# An antibody Fv against a bacterial universal stress protein

The target is a universal stress protein, from a family that helps bacteria cope with harsh conditions. The site spans several helices, two loops and a short stretch of strand.

Target sequence: MKLLVAVDLSDSTEIIVKKVEEIAKPLSAKVWIIHNAVPEPDVLEFKADPQAAREALAKKFHQEHRQIQEIAERMRTAGLDTTALLVHGPTVETILEEVEKLEVDMIVVGTHGRSAVYQLIMGSVSEGILHKSQCPVLVIPTRDAC

Starting Fv: VH: QVQLVQSGAEVKKPGSSVKVSCKASGGDFKIYSISWVRQAPGQGLEWMGSIDLFIRTTNYAQKFQGRVTITADESTSTAYMELSSLRSEDTAVYYCARGFLGILDHWGQGTLVTVSS VL: DIQMTQSPSSVSASVGDRVTITCRASQGIGYLLNWYQQKPGKAPKLLIYAADILQSGVPSRFSGSGSGTDFTLTISSLQPEDFATYYCQQSYTRVTFGQGTKVEIK

Backbone model:
């Protein structure tokens, strides 16, 4: 069984990862942890100084790559076959492309991410995945974590 | 799902021009760049220039400055590269590639341009 | 323009061998270095970006390292499908490719 776990490296990421560790072991699941480092580039910063903008984004890629690799290593130490993926581009489309490419059986998302809107039940990325996914989606509550 | 489809092979005479098209599908065309990279027979990759669609600028390699023009039509998601004053050493496969922050993550199939008298 | 120098220009190796390719920039480029694989008659394929980040779908036997001016691509256990030419590319200012390294399998 193949799980694709979408994380945003916020405080809610730990909630998602802990739940996946509990679920994936009984399923003998292979896990991909995916994070989108650059969903939309900042046009104004890029126009003002393209070289500085590229340098800042490369540093961000490097920092978030280390973070997602540390998560994958923790999960591997817990006995799970885990691969970390760092991606860029439009978040919902990019995640669904990886689901198809990897032949994922189930997608795991949280209810909210880094830019949560308090009056919404679910964040825009998670909602977009639910609307477009062709495989089961497991939604993990992350608001007011239990 | 991102695809870049280029126009077909061309045979040209020295001194003429060639215009190669690159149609992108399966993504948001205007938040990326399109780069043009050529490869002469048995040789390496040579960057010619790029158009950054999200900041609407072009950059050219110094070697091609004055001979190459890169444009894009956002309504058809198509980029164009025109190379003028063709010479026999311009015989190459011309690739378009989609760029994100200088990372060329998707490539067209290539267009062979042959320049012969 | 920034010049990118690859070494070696070619290598002949056996399946299972560790292969190392180096790339040197003529000036500091931070982590703004990418690696590509190209098979005969095919378009290049992105392998690694930002010096050490594997592109999705690329086998874990590929790894990248380095920053500044000196960069390395490593294939930890060469497979028959890894027969190709490998290019480094900087995106610090404009775009420059290395001259390529051809990997031949004995």
């Amino acid at each position: 069984m193949k799980l694709l776990v979408a994380v945003d490296l916020s405080d809610s990421t730990e909630i998602i990862v802990k739940k996946v560790e509990e679920i994936a072991k009984p399923l003998s699941a292979k896990v991909w942890i995916i994070h989108n480092a650059v969903p939309e580039p900042d046009v104004l910063e890029f126009k003002a100084d393209p070289q500085a903008a590229r340098e800042a984004l490369a540093k961000k890629f490097h920092q978030e790559h280390r973070q997602i690799q540390e998560i994958a290593e923790r999960m591997r130490t817990a006995g799970l076959d885990t691969t970390a993926l760092l991606v860029h581009g439009p978040t919902v489309e990019t995640i669904l492309e990886e689901v198809e490419k990897l032949e994922v059986d189930m997608i795991v998302v949280g209810t909210h991410g880094r830019s949560a809107v308090y009056q919404l039940i679910m964040g825009s990325v998670s909602e977009g995945i639910l609307h477009k996914s062709q495989c089961p989606v497991l939604v993990i509550p992350t608001r007011d974590a239990c | 799902q991102v695809q870049l489809v280029q126009s077909g092979a061309e045979v040209k005479k020295p001194g003429s021009s060639v215009k190669v098209s690159c149609k992108a599908s399966g993504g948001d065309f205007k938040i990326y760049s399109i780069s043009w990279v050529r490869q002469a027979p048995g040789q390496g990759l040579e960057w010619m220039g790029s158009i950054d669609l999200f900041i609407r600028t072009t950059n050219y390699a110094q070697k091609f400055q004055g001979r190459v023009t890169i444009t894009a039509d956002e309504s058809t998601s198509t980029a164009y590269m025109e190379l003028s004053s063709l010479r026999s050493e311009d015989t190459a496969v011309y690739y378009c590639a989609r760029g994100f922050l200088g990372i060329l993550d998707h490539w067209g199939q290539g267009t062979l341009v042959t320049v012969s008298s | 323009d920034i010049q990118m120098t690859q070494s070696p220009s070619s290598v002949s190796a056996s399946v299972g061998d560790r292969v190392t390719i180096t790339c040197r920039a003529s000036q500091g480029i931070g982590y703004l270095l990418n690696w590509y694989q190209q098979k005969p008659g095919k378009a290049p394929k992105l392998l690694i970006y930002a010096a050490d980040i594997l592109q999705s779908g690329v086998p874990s036997r590929f790894s990248g390292s380095g920053s500044g001016t000196d960069f390395t691509l490593t294939i930890s256990s060469l497979q028959p499908e890894d027969f190709a030419t490998y290019y480094c590319q900087q995106s610090y200012t404009r775009v420059t490719f290395g001259q390529g390294t051809k990997v031949e399998i004995k």

Binder residues are marked HC (heavy chain) or LC (light chain), and unmarked residues belong to the target. Numbering runs sequentially along each chain, not by an antibody scheme. Every structure and every effect on binding described here is computed, not measured. Each step makes two swaps in the parent sequence, the best design up to that point.

## The surface around Phe61

Step 1 tries HC Y32M/LC I53L, and the predicted effect is negative. In the parent sequence, HC Tyr32 grazes Gly89 and Pro90, while LC Ile53, in CDR-L2, rests against Phe61, His65 and Leu86. The variant cannot be placed reliably on the target, so its contacts offer no explanation.

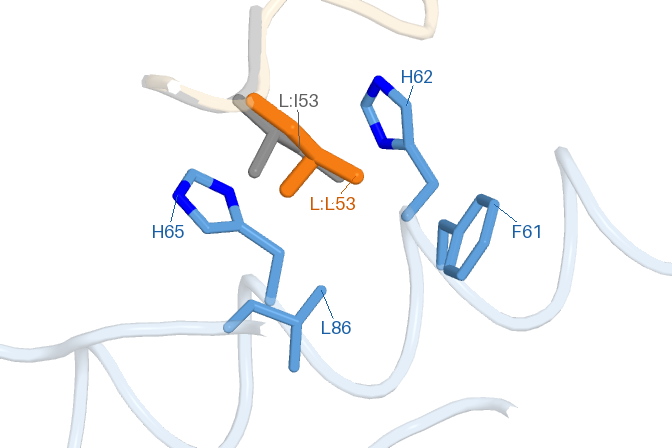
LC I53L beside target Phe61, His62, His65 and Leu86, with the variant laid onto the parent's pose (old side chain gray, new one orange, target residues blue). In every panel, a dashed line is a polar contact in that particular model; the discussion ignores those that don't recur across predictions.

Step 2, HC F54K/LC I53L, also weakens the modelled interaction. HC Phe54, in CDR-H2, lies on Pro41 and Phe46, a nonpolar surface that probably suits lysine poorly. Again there is no dependable pose, and since LC I53L never appears alone, its share is unknown.

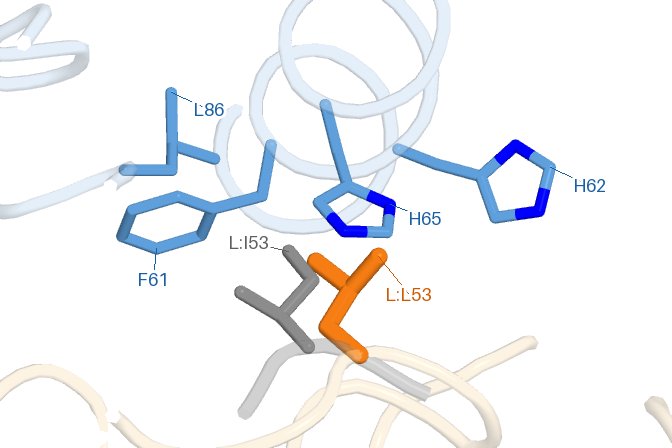
LC I53L with target Phe61, His62, His65 and Leu86.

With HC L101V/LC Y49W in step 3, the modelled interaction gets much stronger. The framework residue LC Tyr49 hydrogen-bonds to the Leu86 backbone; tryptophan gives up that bond and spreads over Phe61, Leu86, Val87 and His88. In CDR-H3, the smaller HC Val101 keeps Phe46 and Leu57 but trades Phe61 for Arg54. HC Ile103 also settles against His88, and LC Tyr92 gains a backbone hydrogen bond with Arg54. The larger ring plausibly covers this patch better, perhaps with valine making room. Both swaps are carried forward.

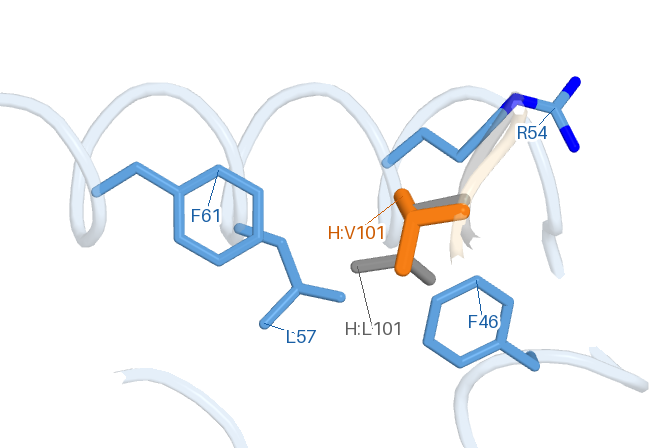
HC L101V among target Phe46, Arg54, Leu57 and Phe61.

Step 4 brings LC A50M/LC I53F, with a negative predicted effect. Both side chains add contacts: methionine with Ala58 and Phe61, phenylalanine with His62. But the pose shifts, HC Val101 leaves Phe46, and HC Ile103 and HC Asp105 lose their hold on His88. Extra bulk in CDR-L2 may lever the heavy chain out of place.

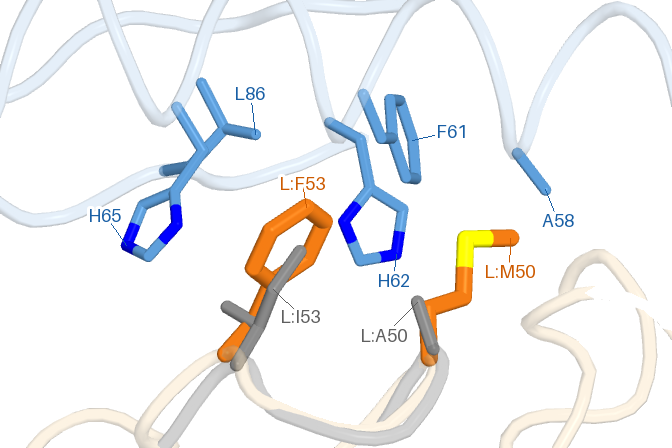
LC A50M/LC I53F near target Ala58, Phe61, His62, His65 and Leu86.

## The Pro41 loop and the surrounding helices

In step 5, HC I31W/LC Y92L, the predicted effect is positive. HC Ile31, in CDR-H1, touches Gly89 and Pro90, whereas tryptophan reaches from Pro90 across to Glu40 and Pro41. In CDR-L3, LC Leu92 stays against Gln51 and Glu55 but lacks the tyrosine's hydrogen bonds to them and the backbone bond with Arg54. HC Val101 loses Phe46, and HC Asp105 its bond to His88. Bridging two target loops may outweigh those losses, though neither swap is tested alone. Both join the parent sequence.

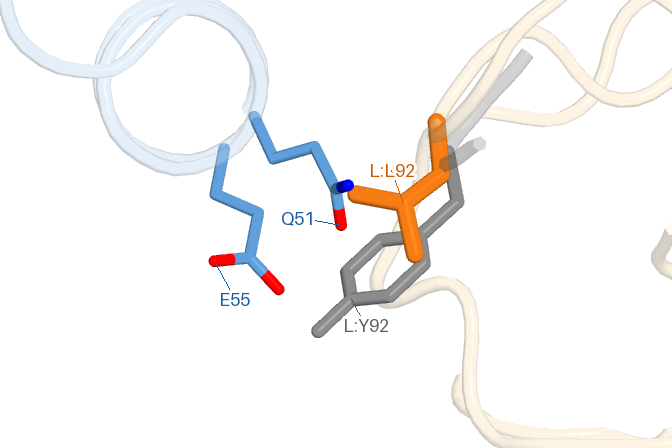
LC Y92L next to target Gln51 and Glu55.

Step 6 makes LC L32K/LC W49V, and the modelled interaction gets far weaker. No trustworthy pose emerges. In the parent, LC Leu32 of CDR-L1 lies along Arg54, Glu55 and Ala58, so lysine would bring positive charge near the arginine. Valine is probably too small to cover Phe61, Leu86 and His88 as tryptophan does.

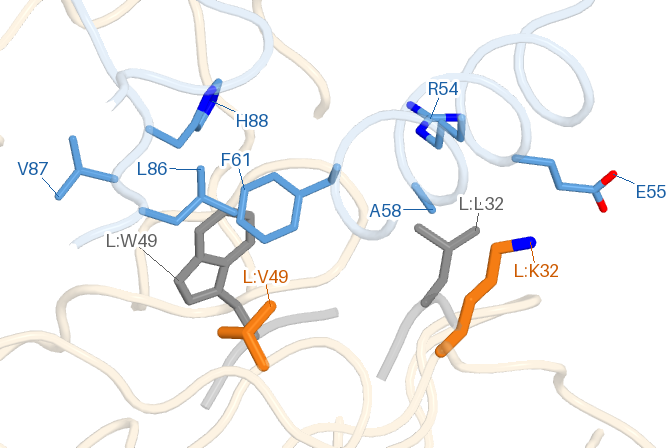
LC L32K/LC W49V with target Arg54, Glu55, Ala58, Phe61, Leu86, Val87 and His88.

For step 7, HC I55Q/LC S56D, the predicted effect is strongly negative. HC Ile55 contacts Val43, Phe46 and Lys47, of which glutamine keeps only Phe46. LC Ser56 sits on Leu85 and hydrogen-bonds with Glu98 and Lys101. Aspartate forms a salt bridge to Lys101 but lands near the similarly charged Glu98, which may cancel the benefit. The bond from HC His106 to Glu97 also goes.

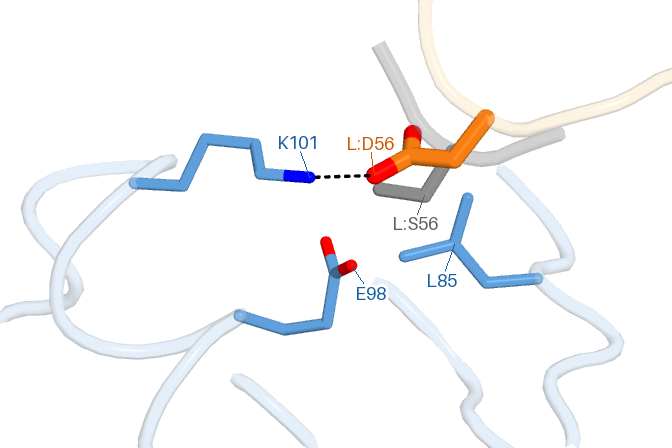
LC S56D beside target Leu85, Glu98 and Lys101.

## CDR-H3 and its light-chain neighbours

Step 8, HC D28N/HC F100Y, leaves the modelled interaction about unchanged. Tyrosine keeps the phenylalanine's contacts with Val38, Pro41 and His88, adds Gly89 and Pro90, and hydrogen-bonds to the backbone from Val38 to Glu40. HC Asn28 gains a backbone bond with Glu93. Among other rearrangements, HC Val101 leaves Arg54 and HC His106 releases Glu97. Gains and losses may offset each other, and the parent sequence stays.

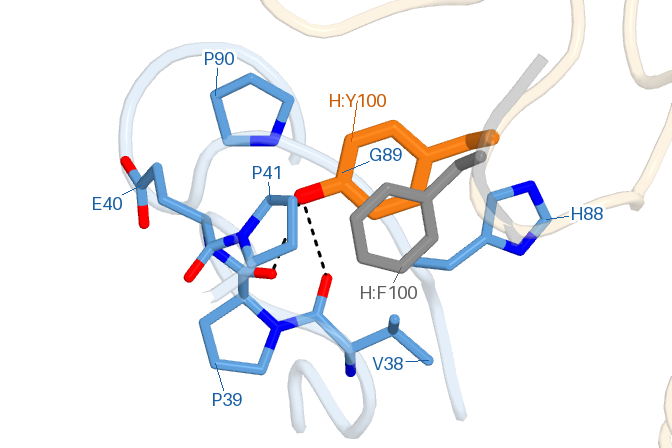
HC F100Y with target Val38, Pro39, Glu40, Pro41, His88, Gly89 and Pro90.

HC V101S/LC W49Y, in step 9, has a large negative predicted effect. Serine replaces a valine lying against Arg54 and Leu57, while tyrosine offers a smaller ring to Phe61, Leu86 and His88. Lost nonpolar contact is a plausible cause, but the variant's placement is too uncertain to tell.

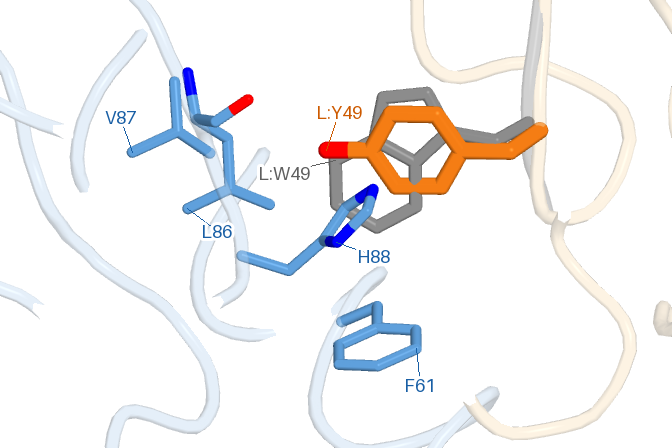
LC W49Y near target Phe61, Leu86, Val87 and His88, with the variant laid onto the parent's pose.

Step 10 tests LC Y31D/LC S91V, and the modelled interaction weakens sharply. Aspartate hydrogen-bonds to His62 where tyrosine leans on it, and LC Val91 retains the backbone bond with Arg54. The binder shifts, however: HC Trp31 leaves Glu40 for His88 and Gly89, and HC Phe54 comes off Pro41 and Phe46. The cost may lie in these distant changes.

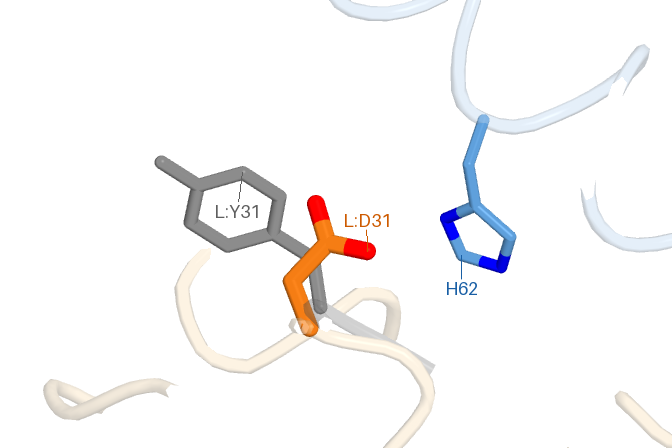
LC Y31D at target His62, with the parent binder laid onto the new pose.

The predicted effect of step 11, HC G102T/LC L32R, is negative. HC Gly102 only brushes Arg54, and threonine finds no lasting contact. LC Arg32 hardly reaches Arg54, Glu55 and Ala58, where leucine sits snugly, and LC Ser91 loses its bond with Arg54. As with lysine earlier, a positive side chain may be unwelcome beside the target's arginine.

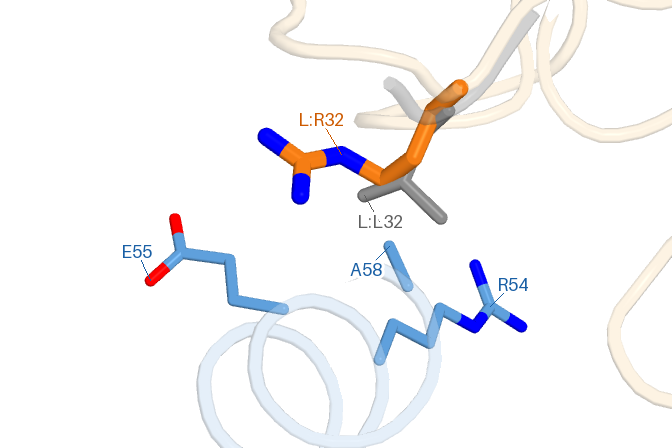
LC L32R alongside target Arg54, Glu55 and Ala58.

Step 12, HC F100V/LC W49Y, makes the modelled interaction much weaker. Both swaps shrink aromatic side chains that meet His88 in the parent, and HC Phe100 also covers Val38 and Pro41. Reduced coverage may be responsible, although there is no reliable pose to confirm it.

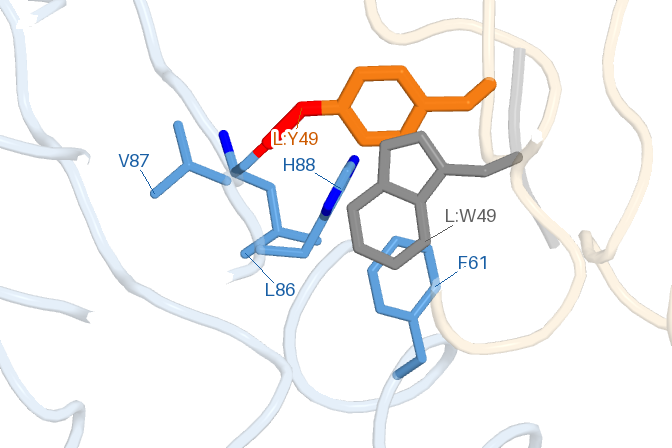
LC W49Y with target Phe61, Leu86, Val87 and His88.

## The glutamate-rich helix and Arg54

Step 13 pairs HC Y32D/LC S56D, and the predicted effect is negative. HC Tyr32 rests on Pro90 in the parent, but aspartate finds no steady partner. LC Asp56 again bridges to Lys101 while crowding Glu98, suggesting the same charge conflict as in step 7. HC Trp31 loses Glu40, and HC His106 loses Glu97.

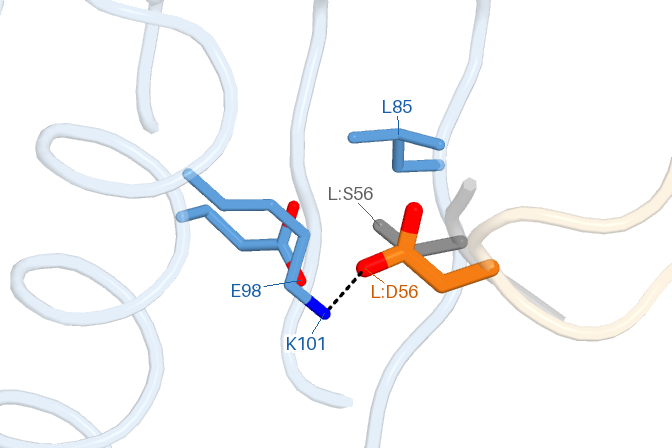
LC S56D among target Leu85, Glu98 and Lys101.

Step 14 pairs HC D28S/HC V101D, and the modelled interaction gets stronger. HC Asp28 merely skims Pro90, whereas serine hydrogen-bonds with Glu93 through both backbone and side chain. HC Asp101 gives up Leu57 but stays against Arg54, now with a salt bridge, and the backbone bond with Arg54 passes from LC Ser91 to LC Leu92. Better charge matching is a likely explanation: one carboxylate leaves an acidic neighbourhood and another appears beside an arginine. Both swaps are kept.

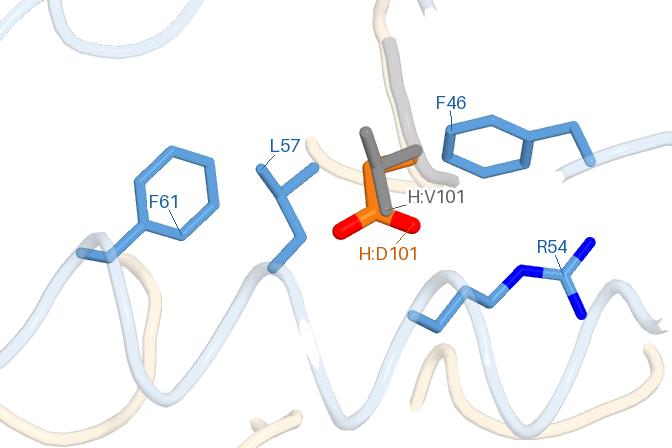
HC V101D with target Phe46, Arg54, Leu57 and Phe61.

In step 15, HC I103S/LC S91D, the modelled interaction gets weaker. HC Ile103 has only glancing contact with Phe61 and His88, and serine with His88 alone. LC Asp91, like the serine it replaces, scarcely reaches Arg54. These local contacts explain little, though HC His106 loses its bond with Glu97, and LC Leu92 its bond with Arg54.

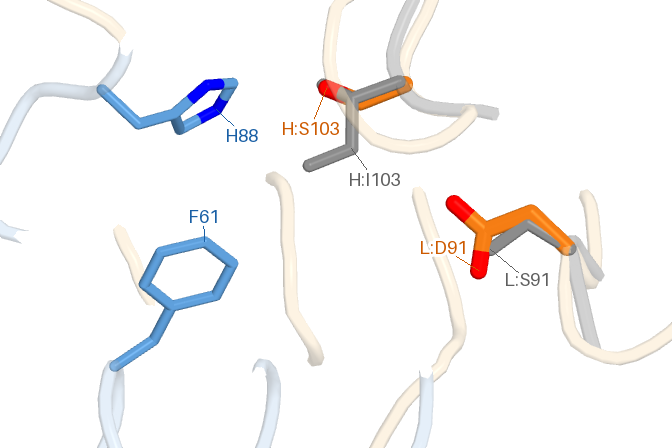
HC I103S/LC S91D near target Phe61 and His88.

## The whole interface

The best design comes from step 14 and differs from the start by HC D28S/I31W/L101D and LC Y49W/Y92L. Its modelled interaction is far stronger than that of the starting Fv, and its interface is predicted with confidence.

Final Fv: VH: QVQLVQSGAEVKKPGSSVKVSCKASGGSFKWYSISWVRQAPGQGLEWMGSIDLFIRTTNYAQKFQGRVTITADESTSTAYMELSSLRSEDTAVYYCARGFDGILDHWGQGTLVTVSS VL: DIQMTQSPSSVSASVGDRVTITCRASQGIGYLLNWYQQKPGKAPKLLIWAADILQSGVPSRFSGSGSGTDFTLTISSLQPEDFATYYCQQSLTRVTFGQGTKVEIK

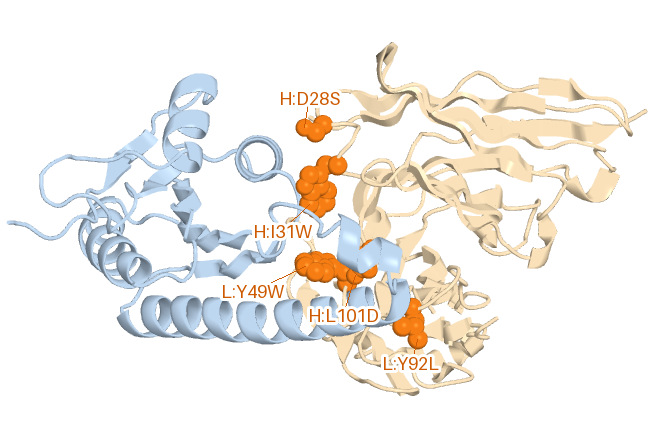
The final complex, with the target pale blue, the binder pale orange and the side chains that differ from the start as orange spheres.

The predictions favor large aromatic side chains on two patches. LC Trp49 covers Phe61, Leu86 and His88, and every pair of swaps that removes it fares far worse. HC Trp31 and HC Phe100 cover the loops around Pro41 and Pro90, with tyrosine apparently tolerated at HC position 100. Around them, the predictions favor keeping HC Phe54, HC Ile55, LC Leu32 and LC Ile53 nonpolar.

At the charged parts of the site, they favor an acid at HC position 101 facing Arg54, and small, neutral hydrogen-bonding residues such as HC Ser28 and LC Ser56 near Glu93 and Glu98. They argue against positive charge at LC position 32, aspartate at LC position 56, and added bulk at LC positions 50 and 53 together. Because the swaps come in pairs, each single-position preference remains an inference.